# Fitting a minibinder to a Chloroflexota methyltransferase

The surface covered here is a largely hydrophobic stretch of β-sheet and neighbouring loops on methylated-DNA--[protein]-cysteine S-methyltransferase from Chloroflexota. A 68-residue minibinder pairs its first strand with the sheet's edge and lays helices alongside. All structures and binding effects described are computed, not measured.

Target sequence: MKFCIIETALGWLGLVLSSAEEARDGGLGDLSDRLCRYARGEPVAFPDALDFAAATPFQRAVWQATQEIPYGQTRSYGWLAARVGKPRAARAVGQAMAANPWPIIVPCHRVISSNGRLGGYGGGLDMKERLLLLEGAIDG

Starting binder: MKALRKLLRKLAASAGRAIFFFPDDGDPVVIDPAVFEAFGEEPPDEDSEEYQELARELRELMEEKRAQ

Modelled complex:
Amino acid sequence: MKFCIIETALGWLGLVLSSAEEARDGGLGDLSDRLCRYARGEPVAFPDALDFAAATPFQRAVWQATQEIPYGQTRSYGWLAARVGKPRAARAVGQAMAANPWPIIVPCHRVISSNGRLGGYGGGLDMKERLLLLEGAIDG
Amino acid sequence: MKALRKLLRKLAASAGRAIFFFPDDGDPVVIDPAVFEAFGEEPPDEDSEEYQELARELRELMEEKRAQ
């Protein structure tokens, strides 16, 4: 297990890697570089494998479906609830979004209310708005 | 770095990989609640000794990183 902090245009980010990921990634170089580029406004992809062993089946389904939302786009909580086969569970989707331990890689900031309001975000609504503006997903 | 190592051991046991924001690099550092939620716990009170020790350790790392 390794911990690193990186300074980016979005502020400081903390990264924790497992021992298996340390071996594959040679530390944090590739992911940290991609995060720095993303923070500067580049439409960077994050195809990183995530360990869902601690996630409930519902959390896993929600987070995996969230990864389908393209850079610069948004989807509603209702859309995501329907996408995971539980169309009446938009509130529970919001709870799963708040518990996301991999912001940016699982882009929960791209999930907003159907009326265009931001809803909630584990990193605070100021950060959610910053990410959406950065991606051009909403107008400043 | 005792508080930070304690947190890192919990994160390694649960997530495999985690990312958190530190959008404020003041003194003390304001810690993203998602850090604590990654190991299934409530954030400690910002006035608590545990929170303050972790925030101080993170600030020290930020200062060391900038000095490089």

Each variant is built on, and compared with, the best design so far, called the baseline. Residues belong to the binder unless marked as the target's.

## The paired strand and the helices around it

The first variant combines Phe20Tyr and Phe21Tyr, and predicted binding worsens. In the baseline, Phe20 lies against target Phe3, Gly14 and Val16, while Phe21 nestles among target Leu13, Pro103, Ile104, Tyr121 and Met127. The variant cannot be placed reliably; an added hydroxyl may suit one of these greasy sites poorly.

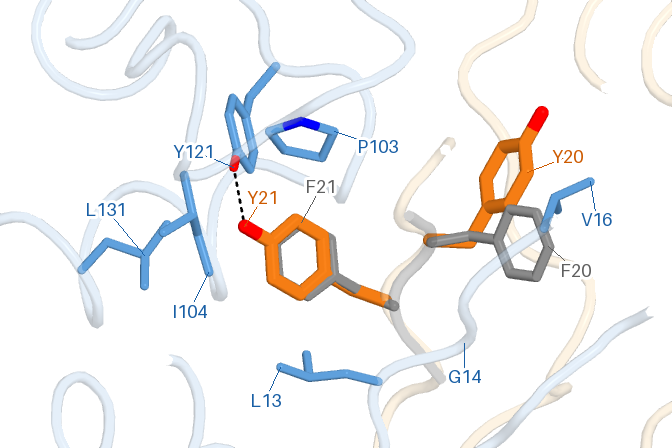
Phe20Tyr and Phe21Tyr near target Leu13, Gly14, Val16 and Pro103, with old side chains gray, new ones orange and target residues blue. Only one of the repeated predictions is pictured each time, with dashes for its possible hydrogen bonds; some don't hold up in repeat predictions, and the text doesn't count them.

As for Leu4Met, the binder is predicted to bind about as well as before. Both side chains rest on target Phe3, suggesting that either flexible hydrophobe serves. The baseline keeps leucine.

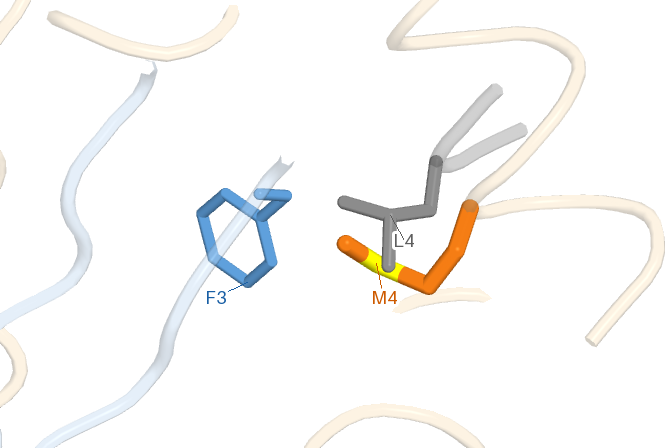
Leu4Met beside target Phe3.

With Pro23Glu and Phe39His, predicted binding goes up sharply, and both are carried forward. Phe39 had no lasting contact, whereas His39 touches target Ala99 and hydrogen-bonds to its backbone. Pro23 grazed target Met127; Glu23 finds no consistent partner in this model. The new hydrogen bond may help, but neither mutation is tested alone.

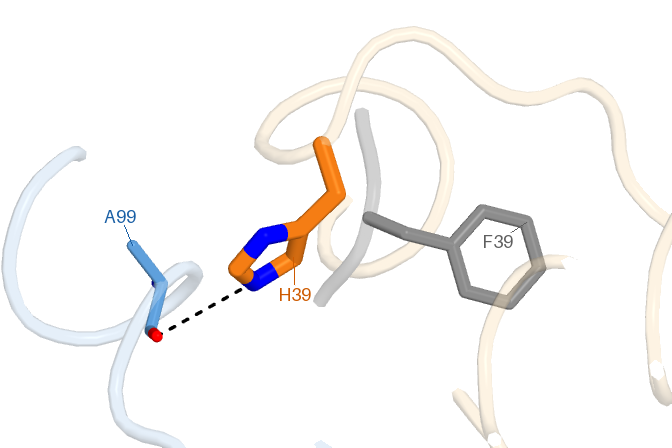
Phe39His near target Ala99, with the old binder overlaid on the new pose.

Predicted affinity following Val35Gln turns out far lower. Val35, in the second helix, sat against target Gly122; glutamine merely brushes target Pro103. A compact hydrophobe probably fits against this glycine loop better than a long polar chain.

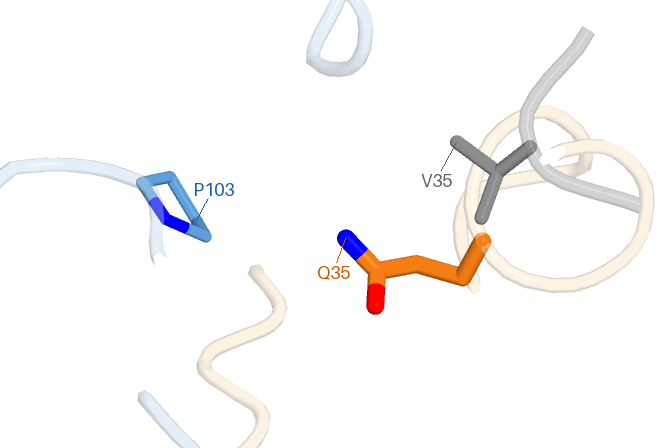
Val35Gln near target Pro103, with the old binder overlaid on the new pose.

Phe20Ile brings a large predicted loss in complex formation. Isoleucine keeps the backbone hydrogen bond to target Gly14 but loses touch with target Phe3 and Leu15. Glycine leaves open space on a sheet, which a flat ring probably covers better than a short, branched chain.

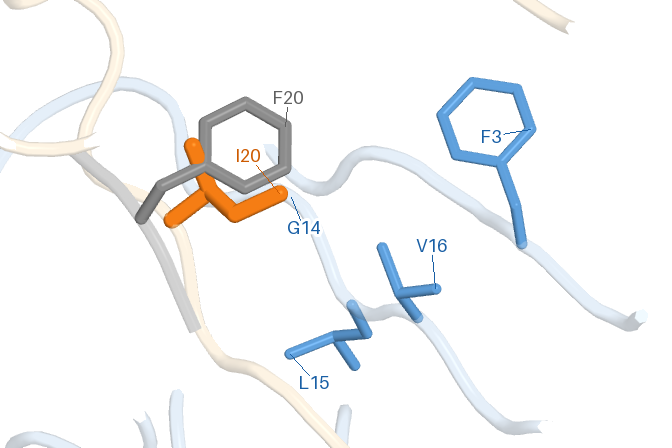
Phe20Ile beside target Phe3, Gly14, Leu15 and Val16.

## Along the edges of the target's sheet

Modelling places Ala15Tyr, Ala18Tyr and Glu57Leu, taken together, below the baseline. Tyr15 reaches beyond target Pro101 and Trp102 to target Ala54 and Trp63, while positions 18 and 57 keep their partners. Elsewhere, Arg66 leaves target Trp12. Extra contact does not guarantee a better prediction, and the cause here is unclear.

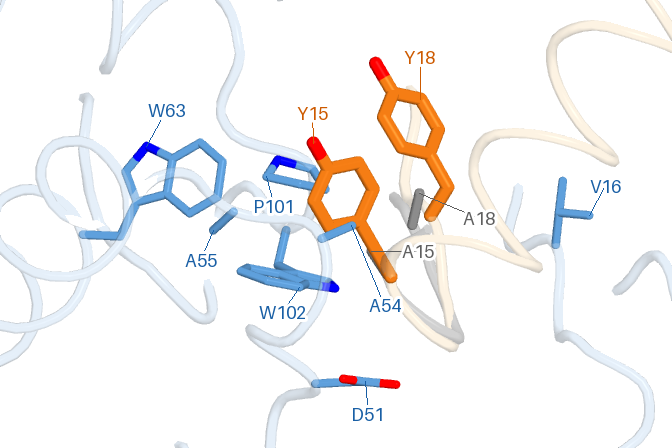
Ala15Tyr and Ala18Tyr near target Val16, Ala54, Trp63, Pro101 and Trp102.

Next come Phe22Met and Arg66Ile, with which predicted binding worsens. Methionine retains the ring's contacts with target Ile5, Trp12 and Leu13. Isoleucine still touches target Trp12 but cannot form arginine's salt bridge to target Glu7. Losing the charge pair, the aromatic ring or both could be responsible.

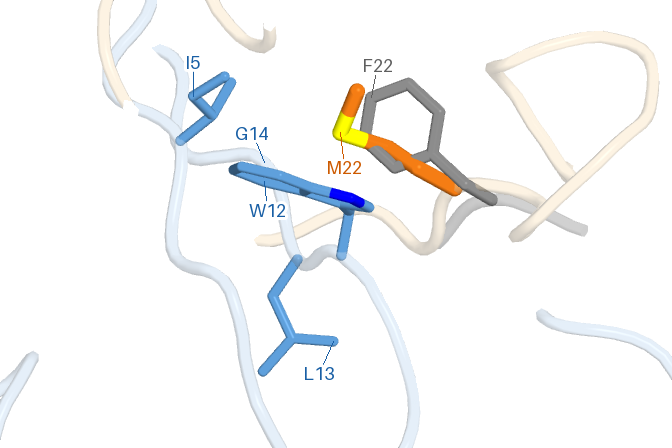
Phe22Met beside target Ile5, Trp12, Leu13 and Gly14.

As for Ala12Leu, the binder ends up binding better in the prediction, and leucine joins the baseline. Alanine reached target Val16 and Leu17; leucine extends to target Met1 and Ser18 too. It plausibly fills spare room between the first helix and the sheet.

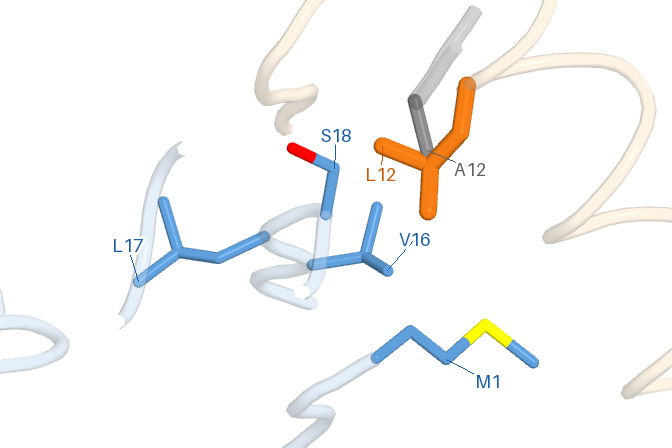
Ala12Leu among target Met1, Val16, Leu17 and Ser18.

With Gly16Ser, Arg17Leu and Asp25Lys, predicted binding goes up, and all three are retained. Ser16 keeps a backbone hydrogen bond to target Ser18 and adds a hydrogen bond to target Glu21. Leu17 gives up arginine's salt bridges to target Glu21, Asp25 and Asp48, yet stays against target Leu17 and Trp102, suggesting that nonpolar contact suffices there. Position 25 has no lasting contact before or after. Credit cannot be divided among the three.

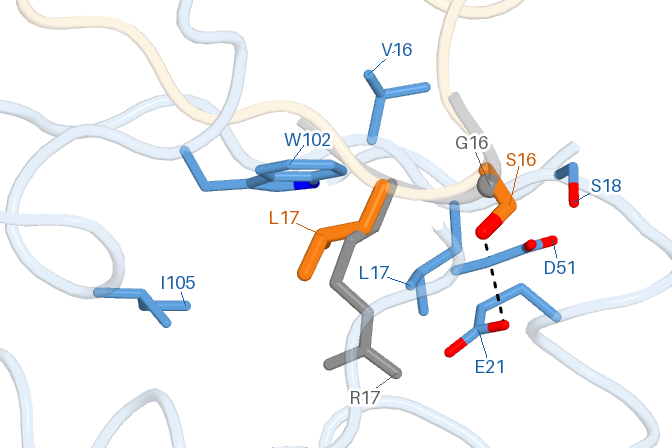
Gly16Ser and Arg17Leu near target Leu17, Ser18, Glu21 and Trp102.

Predicted affinity following Phe20Ile, now on this newer baseline, turns out far lower again. The backbone hydrogen bond survives, but packing against target Phe3 and Gly14 disappears. The repetition strengthens the inference that the ring itself matters.

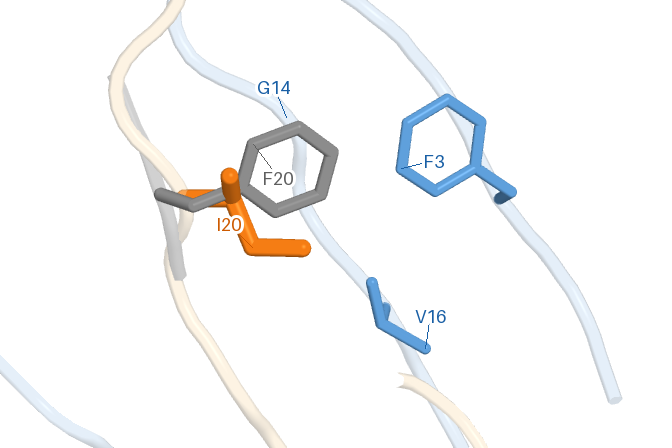
Phe20Ile beside target Phe3, Gly14 and Val16.

## The helices and the target's loops

Arg9Gln with Ala38Pro brings a large predicted loss, leaving no dependable pose. Arg9 only skimmed target Met1, and Ala38 the target's Ala98 to Asn100. Such light contacts explain little, although proline, lacking a backbone NH, may distort the second helix.

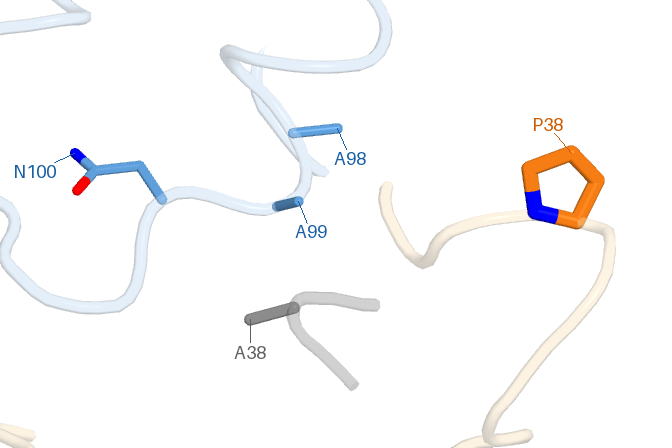
Ala38Pro near target Ala98, Ala99 and Asn100, with the variant overlaid on the earlier pose.

The calculation puts the combination of Leu8Met, Ala38Asp and Leu61Tyr below the baseline. Met8 adds target Lys2 to leucine's partners, and Tyr61 reaches target Ile5 as well as target Phe3. Asp38 loses alanine's faint contact with the loop. Both variants altering position 38 fare worse, hinting that alanine suits it, though neither isolates the change.

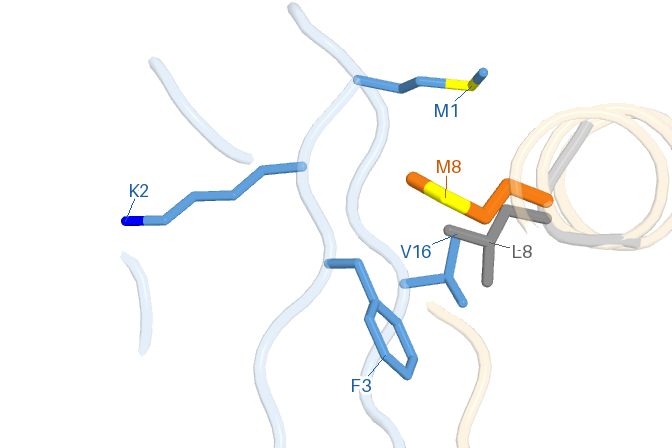
Leu8Met beside target Met1, Lys2, Phe3 and Val16.

## The strand and the loops at either end

Phe21Tyr is next paired with Phe22Leu, and predicted binding worsens. Tyr21 hydrogen-bonds to target Tyr121 but loses target Ile104. Leu22 keeps target Trp12 while dropping target Ile5 and Leu13, and Glu23 loses a salt bridge that the baseline makes to target Arg130. Tyrosine can apparently be accommodated at 21, but its hydrogen bond may not repay the thinner packing.

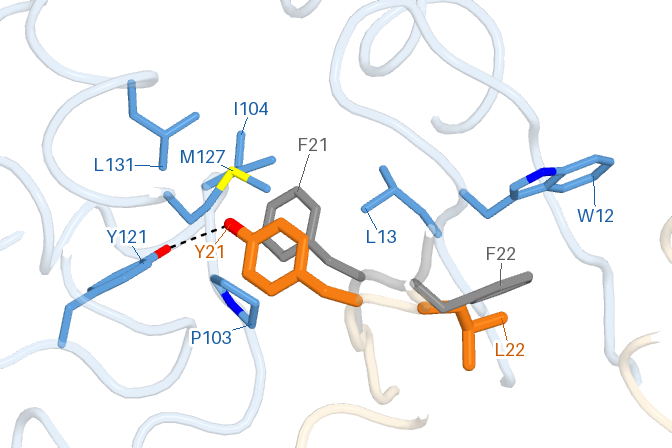
Phe21Tyr and Phe22Leu near target Trp12, Leu13, Ile104 and Tyr121.

As for Leu11Ile, Leu17Tyr and Arg66Met, the binder is expected to bind far worse, and its placement becomes uncertain. The replaced residues touched target Val16, Trp102 and Glu7, respectively. Tyrosine might crowd its site and methionine cannot make a salt bridge, but the effects are inseparable.

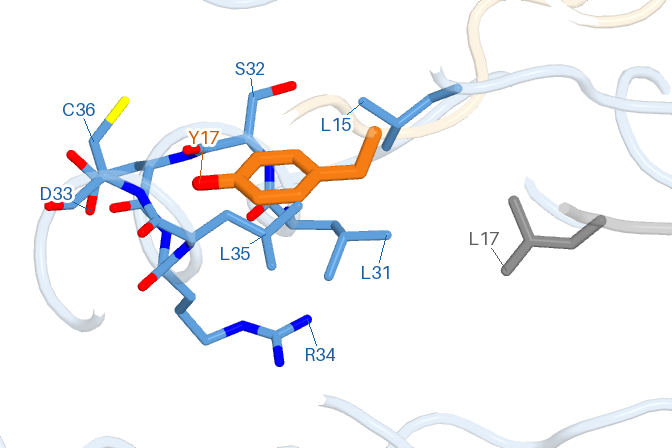
Leu17Tyr near target Leu15, Leu31 and Leu35, with the variant overlaid on the earlier pose.

With Pro43Glu, predicted binding goes down steeply. Neither residue makes lasting contact with the target, so the interface offers no explanation. Proline's rigid ring may hold the binder's loop in a useful shape.

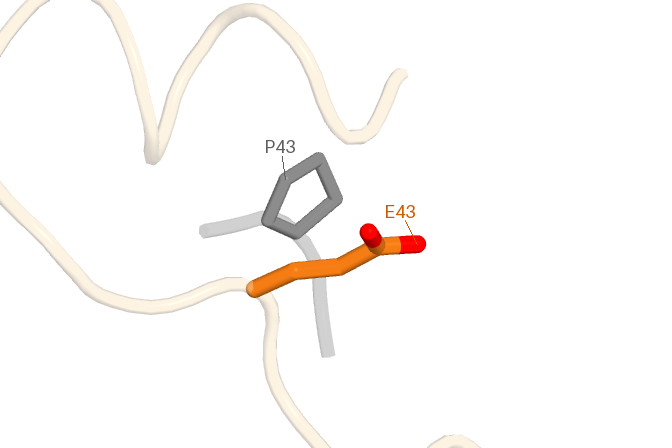
Pro43Glu, with no target residue close enough to draw.

Predicted affinity following Leu11Lys, Ser16Leu and Leu17Arg turns out far lower, and the binder shifts position. Lys11 leaves target Val16 for target Glu22, Leu16 loses serine's hydrogen bonds to target Ser18 and Glu21, and Arg17 takes up backbone pairing with target Val16. Leu4 and Leu8 slip off target Phe3. Since earlier baselines carried Arg17, the charge at 11 or the bulk at 16 seems the likelier disturbance.

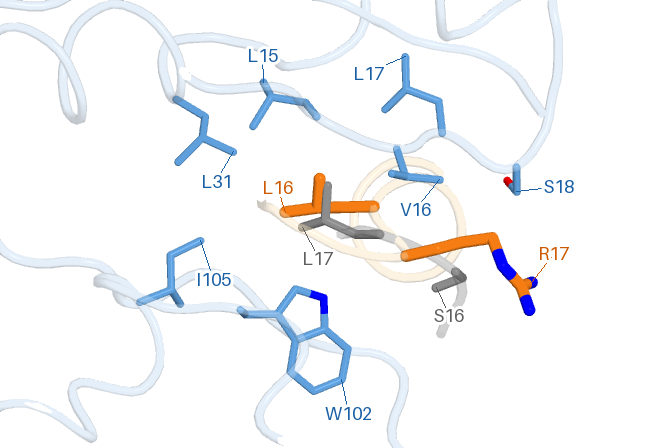
Ser16Leu and Leu17Arg near target Leu15, Val16, Ser18 and Trp102.

Leu4His, Leu17Ile and Ile19Tyr together bring a large predicted loss, with no trustworthy pose. In the baseline, Leu4 meets target Phe3, Leu17 meets target Trp102, and Ile19 tucks against target Pro103 and Ile105. Tyrosine may be too bulky for that last space, though either companion mutation could contribute.

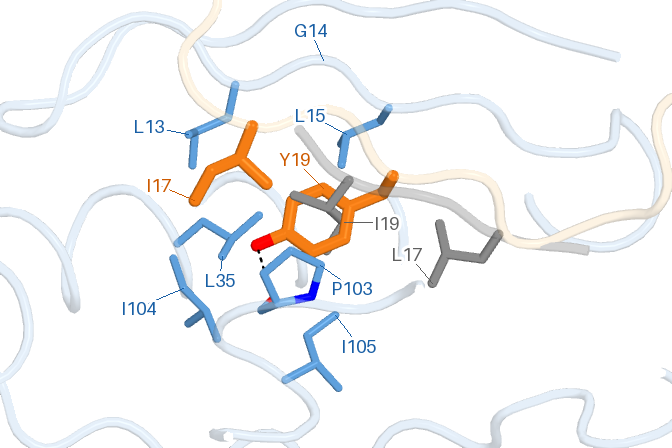
Leu17Ile and Ile19Tyr near target Leu15, Leu35, Pro103 and Ile105.

## What this surface asks of a binder

The best design carries Ala12Leu, Gly16Ser, Arg17Leu, Pro23Glu, Asp25Lys and Phe39His. It is predicted to bind far better than the starting binder, with a confidently modelled interface.

Final binder: MKALRKLLRKLLASASLAIFFFEDKGDPVVIDPAVFEAHGEEPPDEDSEEYQELARELRELMEEKRAQ

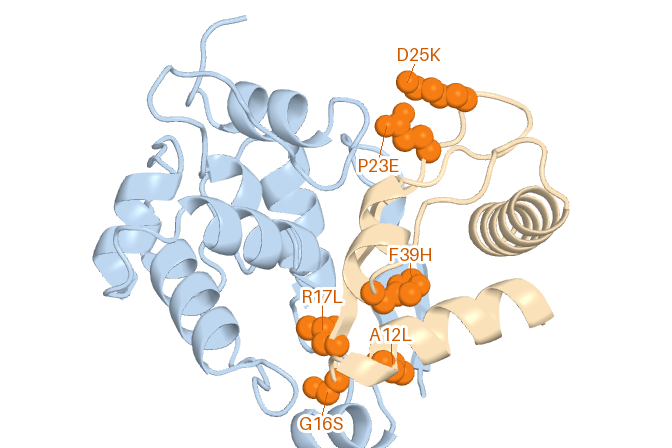
The whole final complex, with the target pale blue, the binder pale orange and side chains that differ from the start as orange spheres.

The predictions favor a hydrophobic strand whose backbone at 18, 20 and 22 pairs with target Val16, Gly14 and Trp12. Phenylalanine at 20 has the clearest support. Grouped mutations also point to leucine at 17, isoleucine at 19 and phenylalanine at 21 and 22.

Around the strand, they favor nonpolar side chains at 4, 8 and 11, and leucine at 12, covering target Met1, Phe3 and Val16. Polar partners belong at the rim: Ser16 for target Glu21, Arg66 for target Glu7, and Glu23 for target Arg130, despite the like charge of nearby target Asp126. His39 arrives with a large predicted gain, although its contact with target Ala99 is not evident in the final model.

The predictions argue most directly against isoleucine at 20, glutamine in place of Val35 and glutamate in place of Pro43. More tentatively, they discourage tyrosines along the strand, lysine at 11, bulk at 16, and proline or aspartate at 38.